Designing a minibinder against an Enterococcus thioesterase family protein

The target is a thioesterase family protein from Enterococcus, or possibly one domain of it. Its binding site consists of a strand with neighbouring helices and loops.

Target sequence: MRQKQFTVTKDLTAEKMGSGGLAVLATPAVVQMVENTCFEYLQEKQLDSTKTTVGVKFELVHLKPSKIGATITVEVDIELSQSGKTLFLFQCYEGNVVIAKGKHQRVEVKTADFLNQL

Starting 73-residue binder: DEEKAKFLVKFLIKYIEGGIKKKIIINIPTEKELSKKEVLEFIKQKAQEIRDFFKKKGLIILSFSEEPERIKQ

Predicted complex (target, then binder):
């Protein structure tokens, strides 16, 4: 299990429908927060500096909006890890309130192989 | 239609990043009951938000679908 905190800044927001310009945490920004947390967790455990991971699947429910200045806690846990594939379960909190949850799959790749495909 | 309900809107996006095919599923519940016209506007706005994110990141979208589902109590 790993946690990471993020602050909702203006660049992470979109206008909430019907709010007259109220900025709230954008759903794609939640995806970025979770991917970053899962990536860092795997890299901290990686013994081979020639390897990294890339995300291949993401499933999320974005349950509640969050305002600029809110602190978002991303909590990730490994459900399955086999053959270079890792399935994460995640939940995102604002205080004690779950604001998003889901699953994320990453696959291990050699960094050189990944960069050569760009 | 004037009948209102809560919805769960599912977006399914397949895309390419770094030469790798990727899939993302985003589910967004409406916070309040919406009419049919309001749900279509909610979908349009959320879809545009997601598309703008992909455009800003330079990501190539292979497919983008949305499906509202009425939430029964």

At the start, the binder's second strand runs along target residues V54 to H62, held by backbone hydrogen bonds from binder K23, I25 and N27. The binder's first helix rests against the target around M17 and P28. Every structure and outcome here is computed, with no measured affinity behind it. Each trial edits the current lead, the best design so far.

What does P29Q do to the bound state? Its predicted stability is about the same. On the second strand, glutamine keeps proline's contact with target L63 and adds a backbone hydrogen bond to target H62, but binder I26 loses touch with target T27. Gain and loss may cancel, and P29 stays.

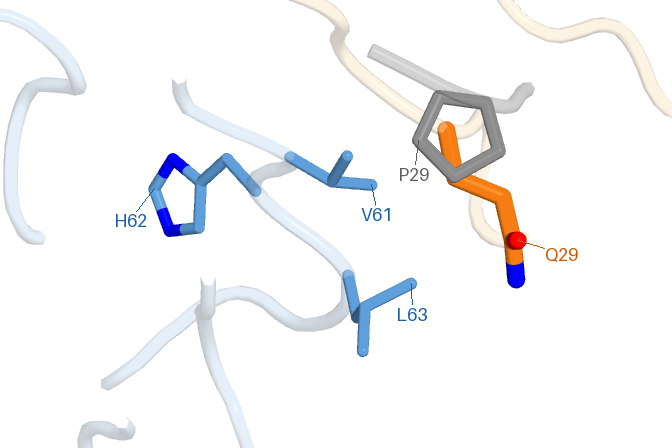
Binder edit P29Q, with the old side chain gray, the new one orange, and target V61, H62 and L63 blue. In every panel, a dashed line is a polar contact in that particular model; the description keeps to bonds found in a majority of the models.

Can we make D52N without losing binding? Yes, binding is predicted to improve. The aspartate on the binder's helix has no steady partner, whereas asparagine hydrogen bonds to the backbone of target M17. An amide can donate a hydrogen bond where a carboxylate cannot, which plausibly explains the gain. D52N joins the current lead.

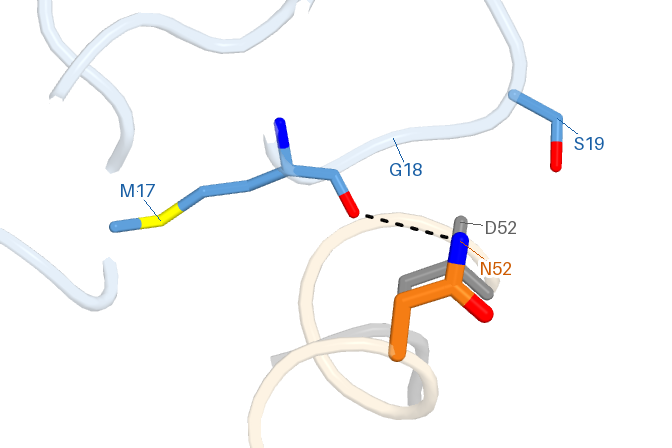
D52N beside target M17, G18 and S19.

True or false: Q48S with K56I favors binding? False; predicted binding is far worse. The binder's helix loses both the faint contact of Q48 with target S19 and the hydrogen bond from K56 to the target's K16 backbone. Binder K22 and F53 also lose contact with target V56 and Q32, respectively. Shorter side chains may fail to span the gap, though neither edit can be blamed alone.

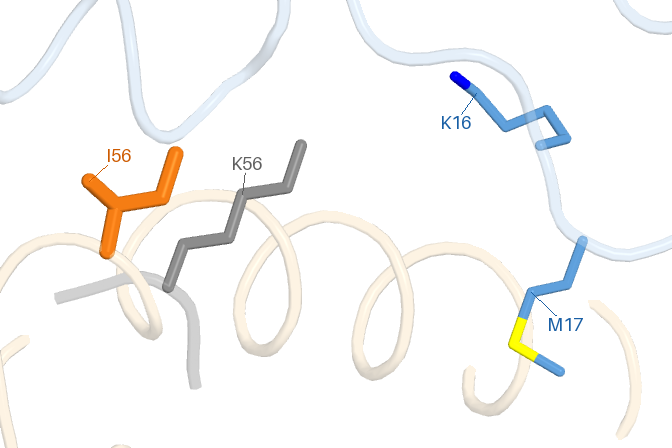
K56I beside target K16 and M17.

How do N27A and K57L affect the bound state? They are predicted to destabilise it. Alanine preserves the strand's pairing with target L60 and H62, but lacks asparagine's side-chain hydrogen bond to the L60 backbone. On the helix, leucine gives up lysine's light contact with target Q32. Either edit could be responsible.

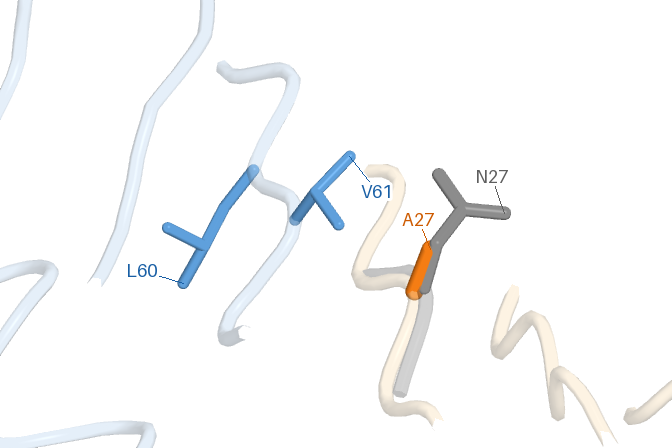
N27A beside target L60 and V61.

Could we order K22R with E49A and keep binding? Yes, it is expected to hold steady. Arginine on the strand gains a salt bridge to target E35, though it nears the like-charged target R106. Alanine on the helix touches target E15 but abandons glutamate's contacts with target A14, A26, T27 and P28. The binder shifts, losing its hydrogen bonds from K23 to target V56 and from N52 to target M17. This looks like an even trade, and neither edit is kept.

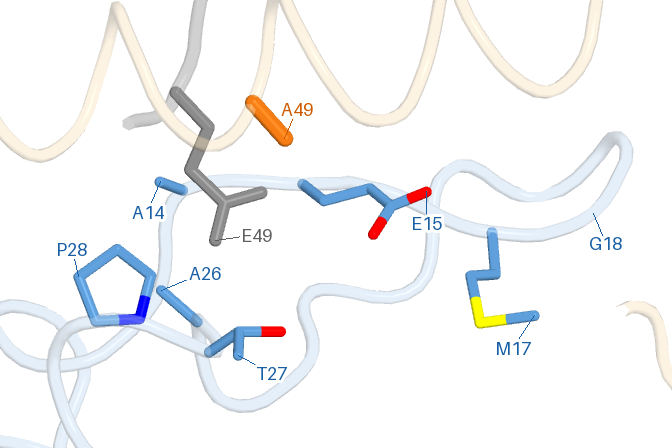
E49A among target residues including A14, E15, A26, T27 and P28.

True or false: K46I with K56E strengthens binding? False; the prediction is essentially unchanged. These helix edits remove a glancing contact with target T27 and the hydrogen bond to target K16, while binder E49 loses its hold on target A26 and T27. The bond from binder K56 therefore seems dispensable, at least in this combination. The current lead stands.

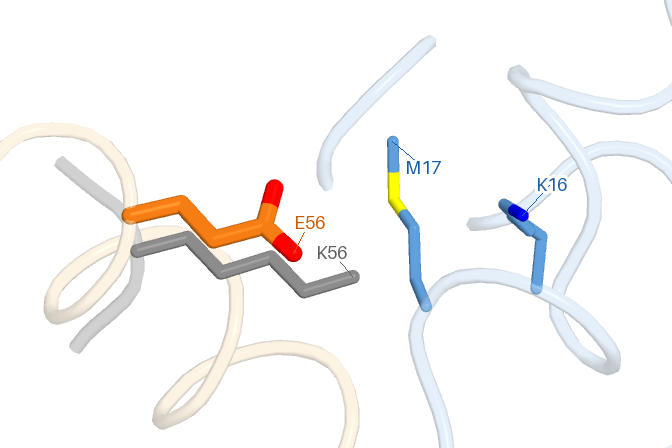
K56E beside target K16 and M17.

What becomes of the bound state with K22F and I26Q? It is predicted to be greatly destabilised. In the current lead's strand, K22 lies against target G55 and V56 and hydrogen bonds to the G55 backbone, while I26 touches target T27. The variant cannot be placed reliably, so its contacts are unknown. Removing the lysine's donor group or making a hydrophobic position polar could each hurt.

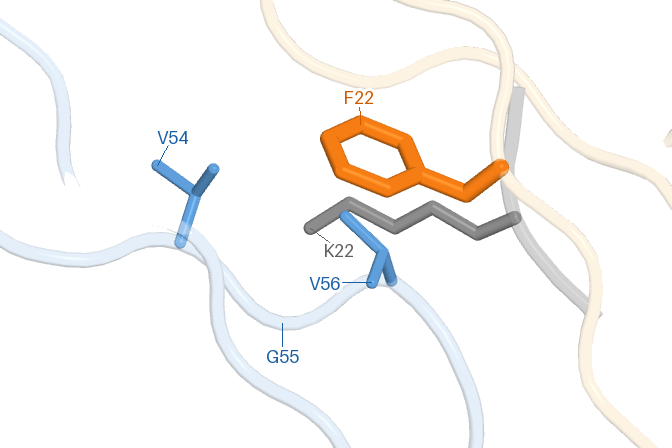
K22F beside target V54, G55 and V56.

Is E17D safe to order? No, binding is predicted to drop. Glutamate on the binder's first strand only grazes target F114, and the shorter aspartate makes no lasting contact. So small a difference does not readily explain the result.

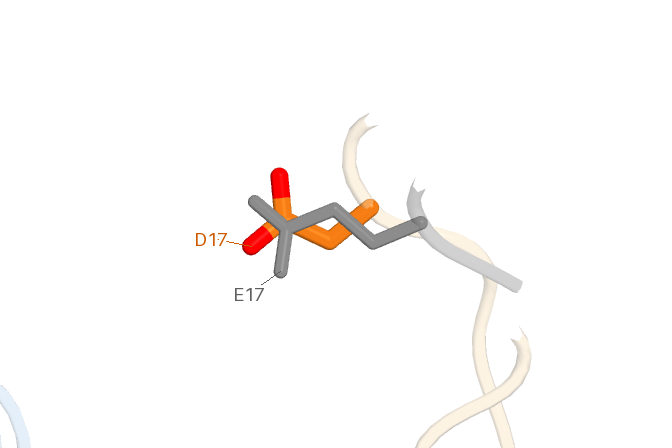
E17D, with no target residue near enough to be drawn.

True or false: G18T with K22R favors binding? False; the pair is predicted to weaken it. Threonine in the binder's loop settles against target F114 and L118, which glycine only brushes, and arginine again forms a salt bridge with target E35. These added contacts do not explain the loss, and both edits are dropped.

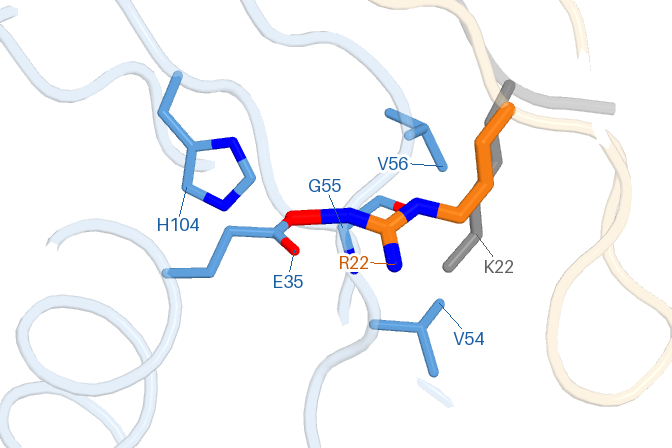
K22R with target E35, V54, G55, V56 and H104.

How would you describe the effect of N27E with Q45N? The modelled bound state is stabilised. Glutamate keeps the strand's pairing with target L60 and H62 and its contact with target V61, but loses the side-chain hydrogen bond to L60, so that bond appears inessential. Helix position 45 has no steady contact in either the current lead or the variant. The contacts leave the gain unexplained, and both edits carry forward.

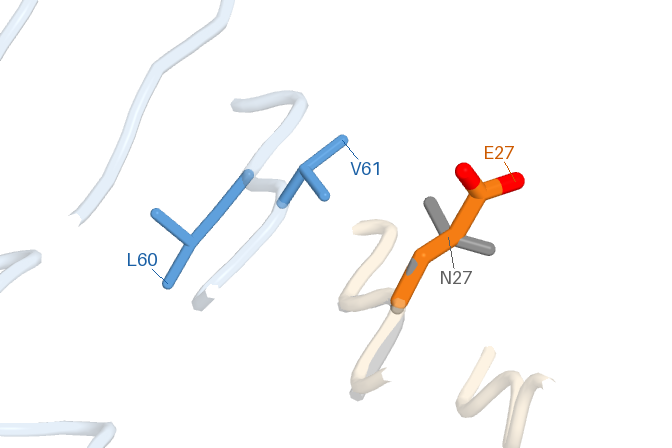
N27E beside target L60 and V61.

Can we introduce I25M and E49F without sacrificing binding? No, predicted binding falls sharply. Beforehand, binder I25 pairs with target F58 and L60 and leans on target E59, while binder E49 sits among target A14, A26 and P28 and bonds to the T27 backbone. No trustworthy arrangement emerges for the variant. Since alanine at 49 is tolerated alongside K22R, crowding by the aromatic ring is plausible, but replacing a strand-favoring isoleucine may also matter.

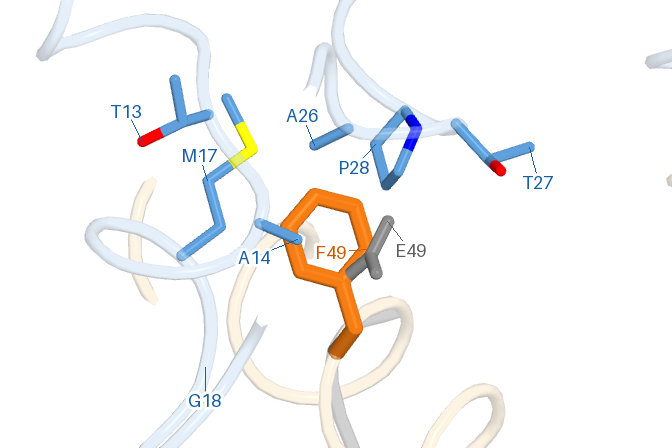
E49F, laid onto the earlier design's pose, among target residues including A14, A26, T27 and P28.

True or false: I24V with K46D helps binding? False; computed binding is much poorer. The smaller valine still meets target F58 from the strand. On the helix, K46 by now hydrogen bonds to target T27, whereas aspartate merely skims target K16, and binder E49 again loses target A26 and T27. Because the K46I variant tolerates that same E49 loss, the new negative charge or the reduced bulk at 24 seems a likelier cause.

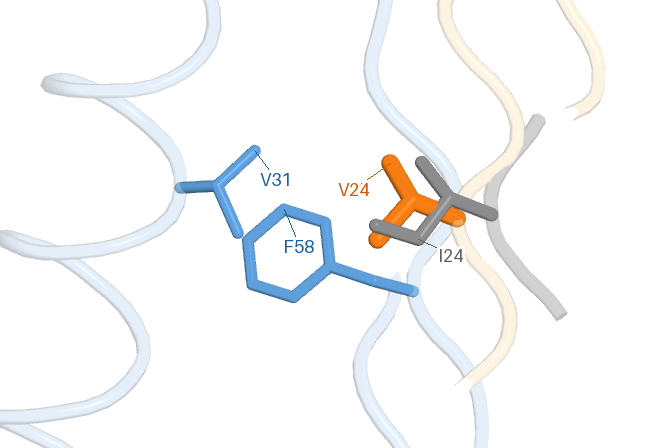
I24V beside target V31 and F58.

Where do I24L and E31L leave the bound state? It is predicted to be more stable. Leucine at 24 reaches target V31 as well as F58, and leucine in the binder's loop rests on target P65, where glutamate only brushes K64 and P65. Binder K23 gains contact with target K57, while binder I26 loses target L60. Better hydrophobic fit at either edited position may be the reason. Both edits enter the current lead.

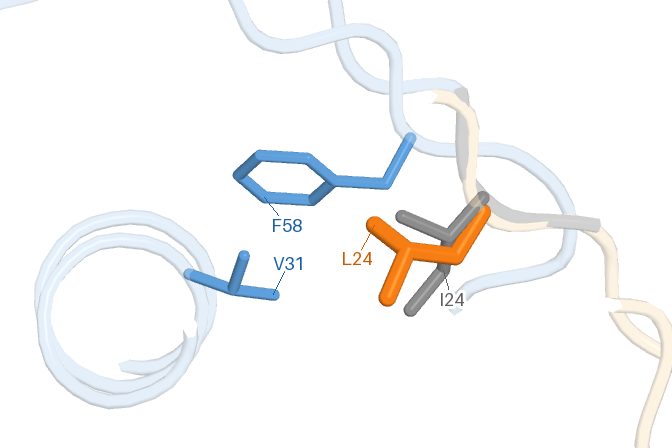
I24L beside target V31 and F58.

Can we order K23E without worry? Yes, binding is expected to stay level. Glutamate retains the strand's backbone bonds to target V56 and F58, and turns a like-charge encounter with target K57 into a salt bridge. The cost of drawing charges away from water may offset the attraction. K23 stays.

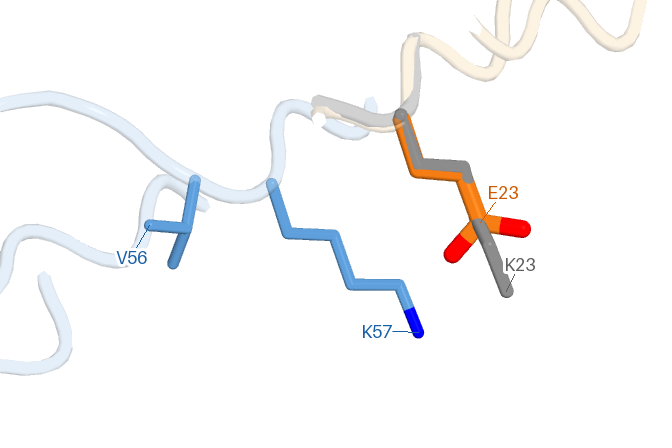
K23E beside target V56 and K57.

True or false: G18N favors binding? False; predicted binding hardly moves. Asparagine in the loop makes fuller contact than glycine with target F114 and L118, perhaps at the price of glycine's backbone freedom. The edit is not kept.

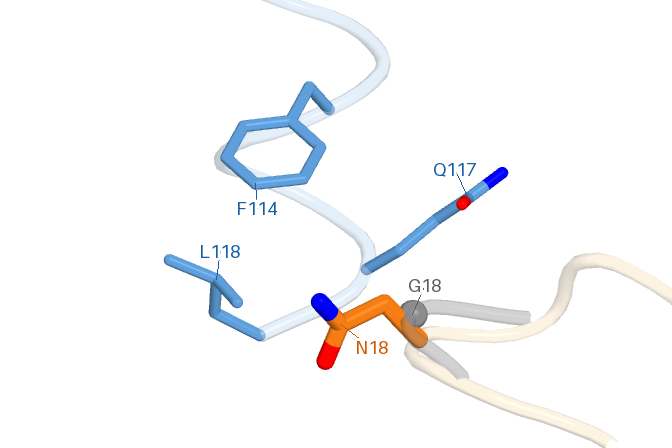
G18N beside target F114, Q117 and L118.

What do the reversions L24I and E27N do to the bound state? They are predicted to destabilise it. Isoleucine loses target V31 and binder K23 parts from target K57, although asparagine regains its hydrogen bond to target L60 and binder I26 touches that residue again. With binder L31 and N45 still present, this suggests that L24, E27 or both contribute in their own right.

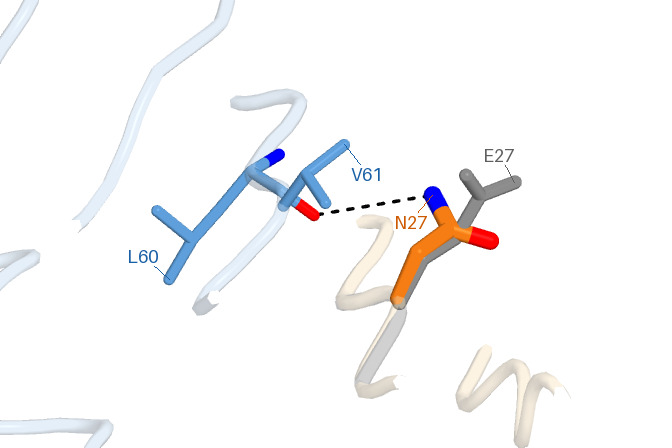
E27N beside target L60 and V61.

The best design overall carries I24L, N27E, E31L, Q45N and D52N. It is predicted to bind far better than the start, with a confidently modelled interface.

Final sequence: DEEKAKFLVKFLIKYIEGGIKKKLIIEIPTLKELSKKEVLEFIKNKAQEIRNFFKKKGLIILSFSEEPERIKQ

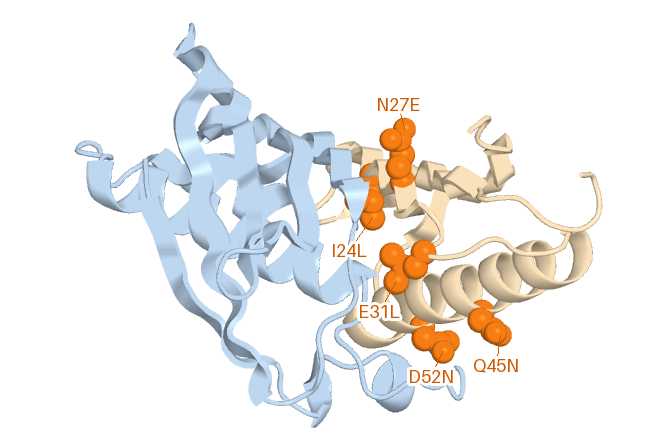
The final complex, with the target pale blue, the binder pale orange, and side chains that differ from the start as orange spheres.

What, then, does this target want? The predictions favor a binder strand whose positions 23, 25 and 27 pair with the backbone of target V56 to H62. Around it they favor hydrophobic side chains: I20 against target V54 and F114, L24 against target V31 and F58, isoleucines at 25 and 26, and L31 against target P65. Lysine at 22 and glutamate at 27 accompany these, though the evidence for individual strand choices comes mostly from paired edits.

On the binder's helix, the predictions favor polar groups that reach the target: K46 and E49 at target T27, Q48 at target S19, and N52 at the target's M17 backbone, the only gain traced to a single edit. Binder I50 and F53 cover target P28. The predictions disfavor shortening binder E17, and warn most strongly against the pairs Q48S with K56I, K22F with I26Q, I25M with E49F, and I24V with K46D. Extra salt bridges from binder positions 22 or 23, or more contact from position 18, bring no predicted gain in the variants tried.